Side-chain preferences of a nanobody against a Tamlana lipocalin-like protein

The site on this lipocalin-like domain-containing protein from Tamlana poses a problem of mixed chemistry. Its strands expose aliphatic and aromatic side chains alongside lysines and carboxylates, so a binder must cover nonpolar surface while compensating polar groups for the water they lose. None of the nanobodies described here has been made or assayed: their structures and binding outcomes are all predictions.

Target sequence: MKHLTLLFFVLIVLSSCSNDDGDSQFSGDLVGAWVGTELTYQGTAESSLQGFPITTNFEGEAYDMTSTITFNESPNTVVSEGAYSLKFTYNFNGVSKTEFIEDVQFLENGTWEVDGNTLIINNNGQESMADILFLTEDKLVVEINQVEETEVDGLTVIATIKSIATFKR

Starting nanobody: QVQLVESGGGLVQPGGRLRLSCAASGFTFIDYGMQWYRQSPGTERELVAAISRKGIKTDYGDSVKGRFTISRDNAKTTVYLEMNSLKPEDTATYYCSASLILKEYWGRGTQVTVSS

Here is the predicted structure of the unmutated complex.
């Protein structure tokens, strides 16, 4: 069964309204190879158990990151390699819980384009969107908002996730 | 049927040591993160230690770091807590827990009393 591979399957979400400011707000060029150095996220997980709604808020961060992402051009392709692990915390039934998920793949390969501050990645017909928060010669920061549906041990879970990923070169 | 059965608690003098065990059954143990919690009367239940599904990553409460060690044996479906240099403030009921995001299981707890 899939263990928190939710970050690789992104539904289109009306998440960013700060685009259209143009183009020269950033001093860097996206093209090239980037090394992932930080990933934090927060969200809600919702499900139904025997008709009873259950929900929790969670937050987390990656560790042991070996992730790299390479943006090519002509054609605009993106290649992701490596992995990371997750530490996340949430409260459930009045108790704070800490969990770890090891060896998560960051992103599938695809094509990319930029529209204003929005990075759009297409993988086999599935579009993913991220907001570029910072882009300099050696630093890239993106915000990703996702809604994911998956099954966890027979329980259907819908997760709404906001992630901040930092890359350097 | 899911069961988490703690053992190894008892009365010990300050500076002593104990080893807690938690035998798990009735669920796919390797899919679950495992934790130890403790609670004293009049307090909230607090995290003592957590261990990843593969046993590679651990985390500890500040008050026990360096004194306690969590481990798991996935073949025996058992999680352990090695408790060294015990202090009176470690006196509590210790609970084993298994978690997988919106699912959790709890043991009934085992009492640890540290008293001179």
């Amino acid at each position: 069964m899939k263990h928190l591979t939710l970050l690789f399957f992104v539904l289109i979400v009306l998440s960013s309204c700060s685009n259209d400011d143009g183009d020269s707000q950033f001093s860097g060029d996206l093209v090239g190879a980037w090394v992932g150095t930080e990933l934090t996220y927060q969200g809600t997980a919702e499900s139904s158990l025997q008709g009873f709604p259950i929900t929790t808020n969670f937050e987390g961060e990656a560790y042991d990151m070996t992730s790299t992402i390479t943006f090519n051009e002509s054609p605009n392709t993106v290649v992701s390699e490596g992995a990371y692990s997750l530490k996340f915390t949430y409260n459930f039934n009045g108790v704070s819980k800490t969990e770890f998920i090891e060896d998560v793949q960051f992103l599938e390969n695809g094509t990319w384009e930029v529209d204003g501050n929005t990075l759009i990645i297409n993988n086999n017909g599935q579009e993913s969107m991220a907001d570029i928060l910072f882009l300099t010669e050696d630093k890239l920061v993106v915000e990703i908002n996702q809604v994911e549906e998956t099954e966890v041990d027979g329980l259907t879970v819908i997760a709404t996730i906001k992630s901040i990923a930092t890359f350097k070169r | 049927q899911v069961q988490l059965v703690e053992s190894g608690g008892g009365l010990v003098q300050p500076g002593g040591r104990l080893r807690l065990s938690c035998a798990a059954s009735g669920f796919t143990f390797i899919d679950y993160g495992m934790q130890w919690y403790r609670q004293s009367p009049g307090t909230e239940r607090e995290l003592v230690a957590a261990i990843s599904r593969k046993g590679i990553k651990t985390d500890y409460g500040d008050s026990v770091k360096g004194r306690f060690t969590i481990s798991r044996d996935n073949a025996k479906t058992t999680v352990y807590l090695e408790m060294n240099s015990l202090k009176p403030e470690d006196t509590a009921t210790y609970y084993c827990s298994a978690s997988l995001i919106l699912k959790e299981y709890w043991g009934r707890g085992t009492q640890v009393t540290v008293s001179s």

Residues are numbered sequentially along each chain, rather than by an antibody scheme. Each design is built from, and compared with, the best so far, called the reference.

1. With K57Y in CDR2 and L100N in CDR3, predicted affinity falls sharply. In the starting nanobody, Lys57 lies against target Tyr63 and Phe100, while Leu100 touches target Val152 and hydrogen-bonds through its backbone to target Glu99. The edited binder cannot be placed reliably, so its contacts offer no explanation and neither edit can be singled out. Both are discarded.

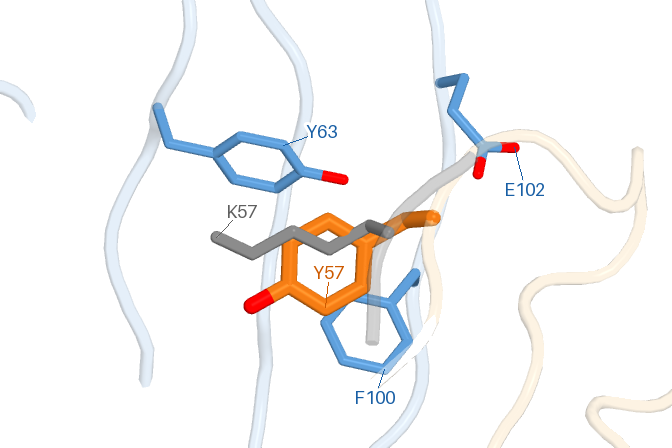
The K57Y edit, with the old side chain in gray, the new one in orange, and target Tyr63, Phe100 and Glu102 in blue. In every panel, a dashed line is a polar contact in that particular model; the text follows the consensus of the predictions, so the two can differ.

2. Combining Y32F in CDR1 with D59P in CDR2 is predicted to diminish binding. Binder Phe32 still meets target Asp153 but lacks the hydroxyl that hydrogen-bonded to it. Proline at 59 exchanges a salt bridge with target Lys87 for packing against target Phe100, and binder Lys103 also loses its bridge to Asp153. These polar losses plausibly explain the result, and the reference stands.

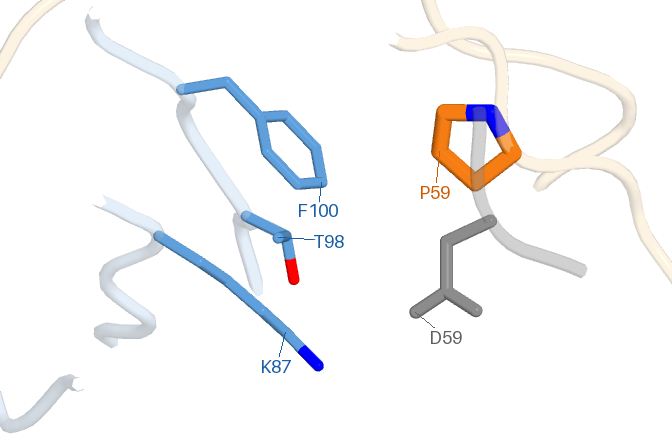
The D59P edit beside target Lys87, Thr98 and Phe100.

3. The design carrying L100A in CDR3 is predicted to bind more tightly and becomes the reference. Alanine gives up leucine's contact with target Val152 but retains the backbone hydrogen bond to target Glu99, while binder Asp59 gains contact with target Phe100. A smaller side chain may let the loop settle more comfortably against the strand.

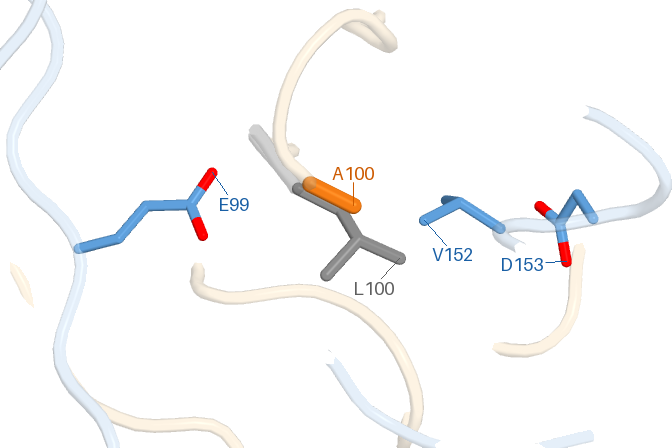
The L100A edit near target Glu99, Val152 and Asp153.

4. I30T, in CDR1, leaves predicted affinity essentially unchanged. Neither isoleucine nor threonine engages the target consistently, which probably explains why the added polarity matters little. Although binder Ile101 picks up a contact with target Phe88, the edit is not retained.

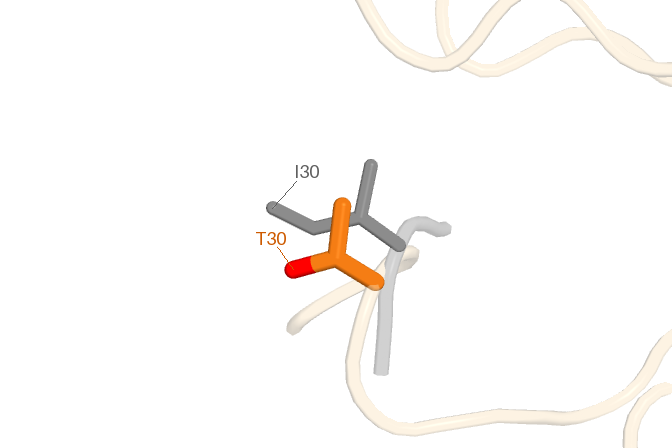
The I30T edit, with no target residue near enough to show.

5. The CDR3 edit S97L is disfavored by the calculation. Binder Ser97 hydrogen-bonds to target Lys97, whereas leucine can only rest against it, offering nothing to the charged amino group. A new hydrogen bond from binder Ser99 to target Tyr90 apparently fails to compensate, and serine stays.

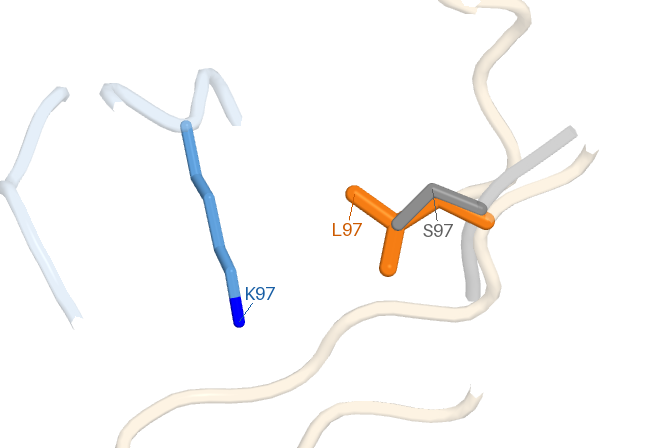
The S97L edit opposite target Lys97.

6. Together, Y32W in CDR1 and A100T in CDR3 are predicted to diminish binding greatly. The reference uses Tyr32 to contact and hydrogen-bond with target Asp153, and its Ala100 backbone to bond with target Glu99. Both replacements add bulk, and tryptophan lacks the phenolic hydroxyl, but no dependable model of the complex emerges to show which change matters. Neither is kept.

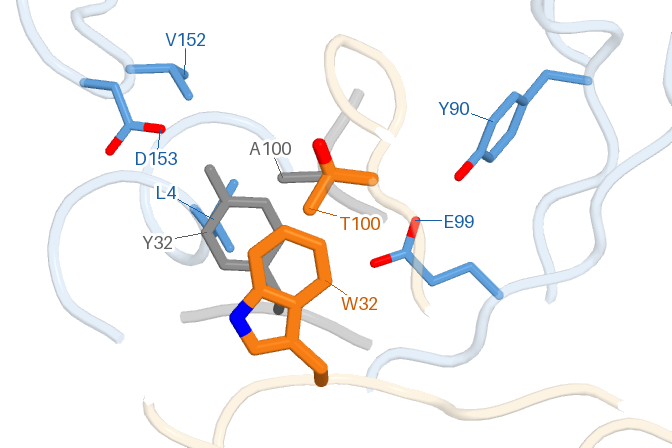
The A100T and Y32W edits with target Leu4, Tyr90, Glu99, Val152 and Asp153.

7. Predicted affinity falls with L102F in CDR3. Binder Leu102 occupies a broad target patch formed by Ala45, Glu46, Ser47, Ile54, Thr55, Thr56, Phe92 and Val157. Phenylalanine reaches the same residues, but neighboring Ile101 trades target Phe58 for Val157, and binder Asp59 leaves target Phe100. The rigid ring may fit less well and disturb the loop, and leucine is retained.

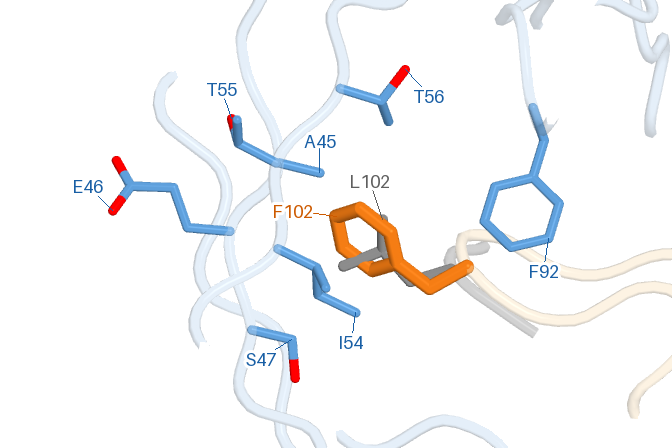
The L102F edit among target Ala45, Ser47, Ile54, Thr56 and Phe92.

8. Pairing G55L in CDR2 with L102F gives a design predicted to bind far more weakly. In the reference, Gly55 only grazes target Glu102, while Leu102 fills its patch; the new binder has no trustworthy placement. Since L102F alone costs less, G55L seems to add harm, perhaps because the loop needs glycine's backbone freedom. The reference is unchanged.

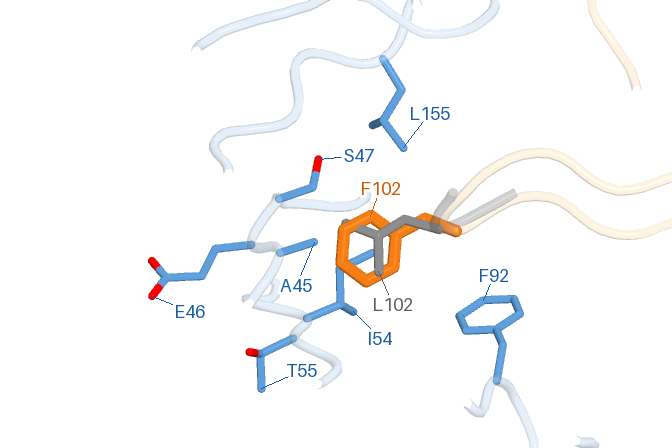
The L102F edit with target Ala45, Ile54, Phe92 and Leu155.

9. With S97D and L102V, both in CDR3, predicted affinity rises, and this design becomes the reference. Aspartate turns the hydrogen bond to target Lys97 into a salt bridge. Valine covers less of the target patch, keeping Ala45, Ser47, Ile54 and Val157, while binder Ile101 gains backbone hydrogen bonds to target Thr56 and Tyr90. Charge pairing is a plausible source of the gain, although this comparison cannot separate the edits.

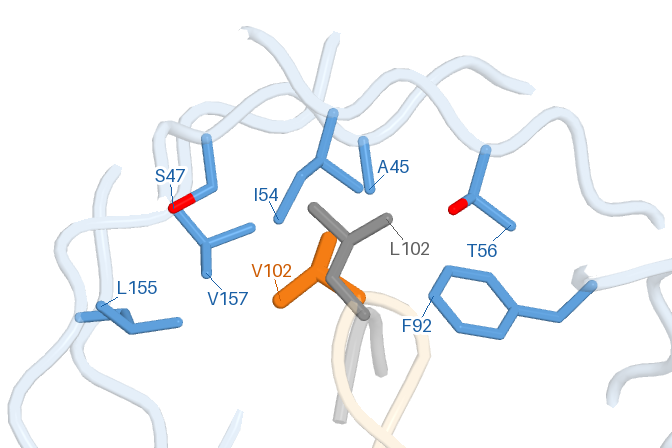
The L102V edit facing target Ala45, Ser47, Ile54 and Val157.

10. Y32K in CDR1 is predicted to diminish binding. Lysine forms a salt bridge with target Asp153 in place of tyrosine's hydrogen bond and packing. Elsewhere, binder Arg53 loses its bridge to target Glu99, and binder Ile101 its backbone bonds to target Tyr90 and Glu99. A flexible charged chain seems a poor substitute for the hydroxyl-bearing ring, and tyrosine remains.

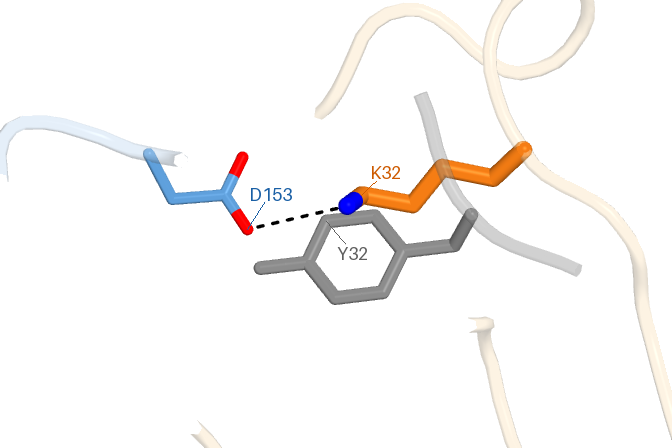
The Y32K edit next to target Asp153.

11. The calculation disfavors S52Y in CDR2. Binder Ser52 sits against target Phe100 and hydrogen-bonds to target Glu102; tyrosine touches both but loses the bond. The backbone of binder Ala100 also switches from target Glu99 to Tyr90. The larger residue probably carries its hydroxyl too far out, and the edit is dropped.

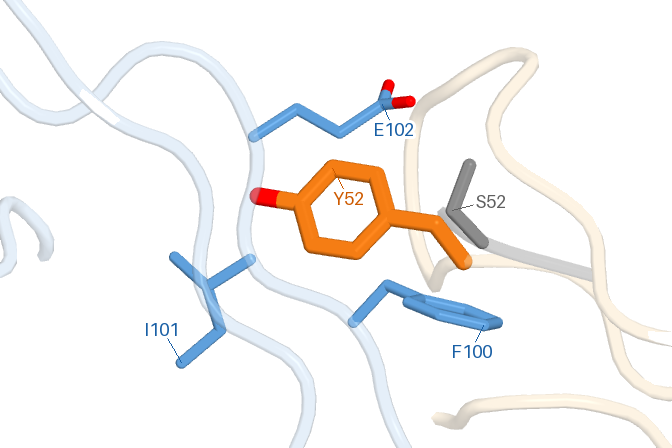
The S52Y edit alongside target Phe100, Ile101 and Glu102.

12. K57G in CDR2 and V102L in CDR3 are jointly predicted to boost binding, and both pass into the reference. Glycine surrenders lysine's packing against target Tyr63 and Phe100 but preserves the backbone hydrogen bond to target Glu102. Leucine recovers target Glu46, Thr55, Thr56 and Phe92, while binder Ala50 gains contact with target Thr98. Fuller coverage of the patch, a closer approach by CDR2, or both could be responsible.

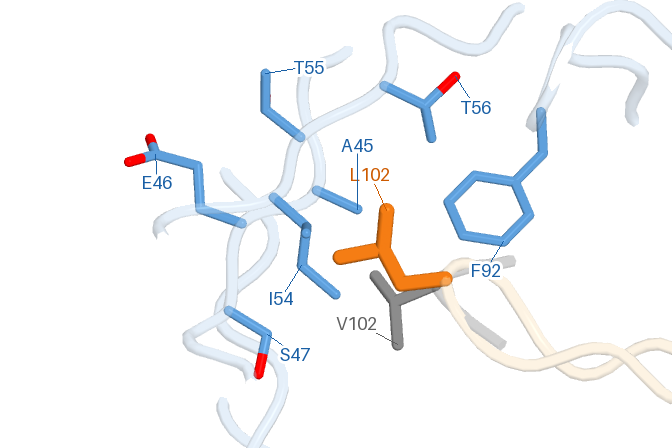
The V102L edit amid target Ala45, Glu46, Ile54, Thr55, Thr56 and Phe92.

13. Predicted affinity holds about steady with I101L in CDR3. Leucine keeps isoleucine's backbone bonds to target Tyr90 and Glu99 and its packing against target Ala45 and Tyr90, but no longer reaches target Thr56 or Phe58. Binder Ala100 also loses its bond to Glu99. The contacts do not show why these losses cost so little. Isoleucine stays.

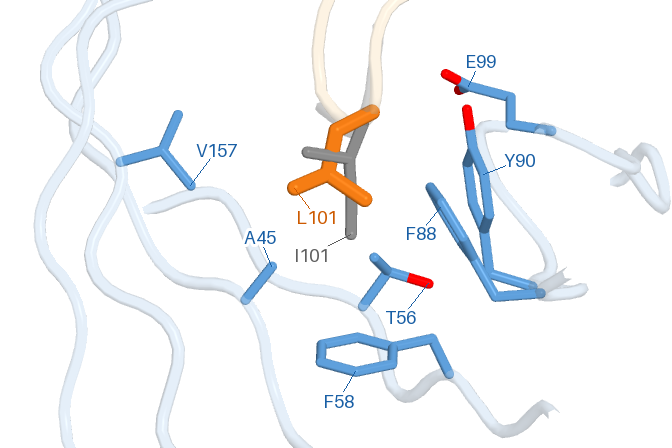
The I101L edit surrounded by target Ala45, Thr56, Phe58, Tyr90 and Glu99.

14. The CDR2 pair A50T and S52Y is strongly disfavored by the calculation. Binder Ala50 nestles against target Thr98 and Phe100, whereas threonine makes no lasting contact. Tyrosine takes over that surface and forfeits serine's hydrogen bond to target Glu102. Bonds from binder Tyr37 to target Ser96 and from binder Arg53 to target Glu99 also disappear, suggesting that the added bulk shifts the nanobody. Neither edit is adopted.

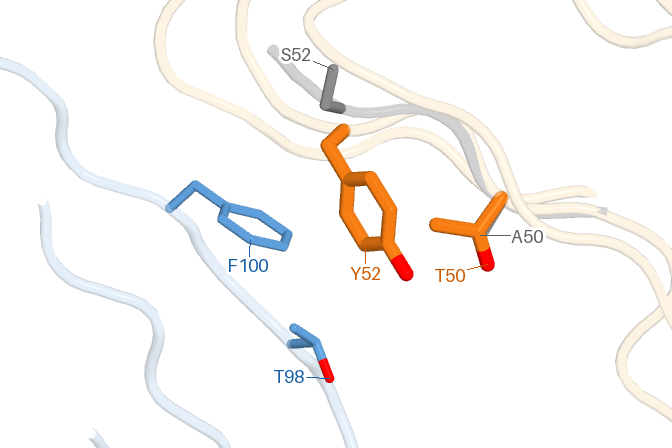
The S52Y and A50T edits near target Thr98 and Phe100, with the old binder superimposed on the new pose.

15. With D97S in CDR3, the nanobody is predicted to bind more weakly. The salt bridge to target Lys97 reverts to a hydrogen bond, and binder Ile101 loses its backbone bond to target Tyr90. This edit isolates binder position 97 and supports the inference that negative charge helps there. Aspartate is kept.

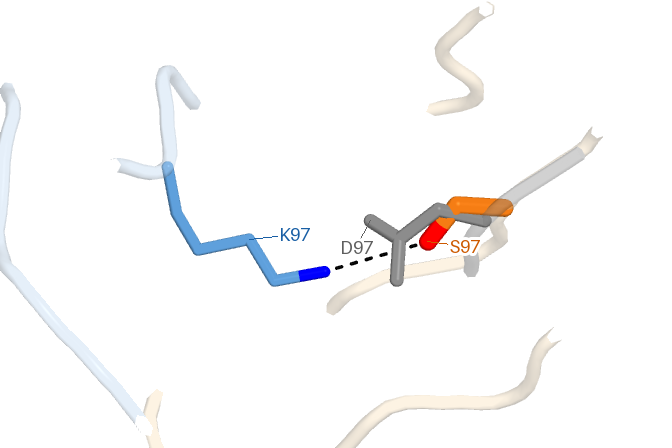
The D97S edit across from target Lys97.

Design 12 is the best overall, differing from the start by K57G, S97D and L100A. It is predicted to bind far more tightly than the starting nanobody, although confidence in its modelled interface is only moderate.

Final nanobody: QVQLVESGGGLVQPGGRLRLSCAASGFTFIDYGMQWYRQSPGTERELVAAISRKGIGTDYGDSVKGRFTISRDNAKTTVYLEMNSLKPEDTATYYCDASAILKEYWGRGTQVTVSS

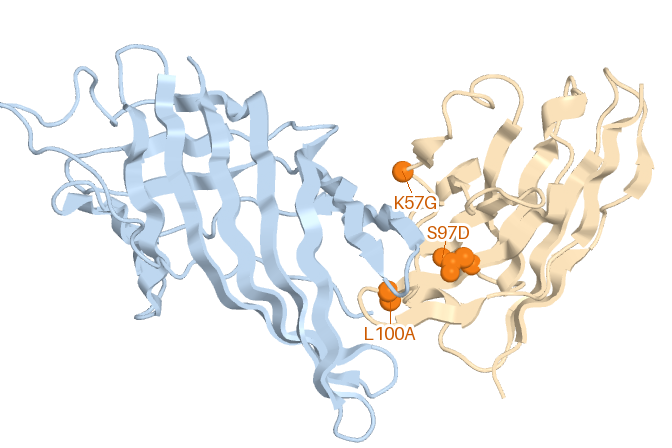
The final complex, with the target in pale blue, the binder in pale orange, and side chains that differ from the start as orange spheres.

The predictions favor a binder whose CDR3 combines charge pairing, backbone hydrogen bonds and aliphatic packing. Facing target Lys97, binder position 97 does best with aspartate, and serine is preferred to leucine. Alanine suits binder position 100, isoleucine or leucine serves at 101, and leucine at 102 spans the patch around target Ile54 and Phe92, though its advantage over valine is never isolated.

Elsewhere on the binder, the predictions favor Tyr32 against target Asp153 and a compact CDR2 face, with Ser52 bonding to target Glu102. Binder Ala50, Gly55, Gly57 and Asp59, the partner of target Lys87, are supported only by paired edits. The changes to avoid are aromatic bulk at binder positions 52 and 102, loss of the charge at 97, and replacement of Tyr32, even by a lysine that gains a salt bridge.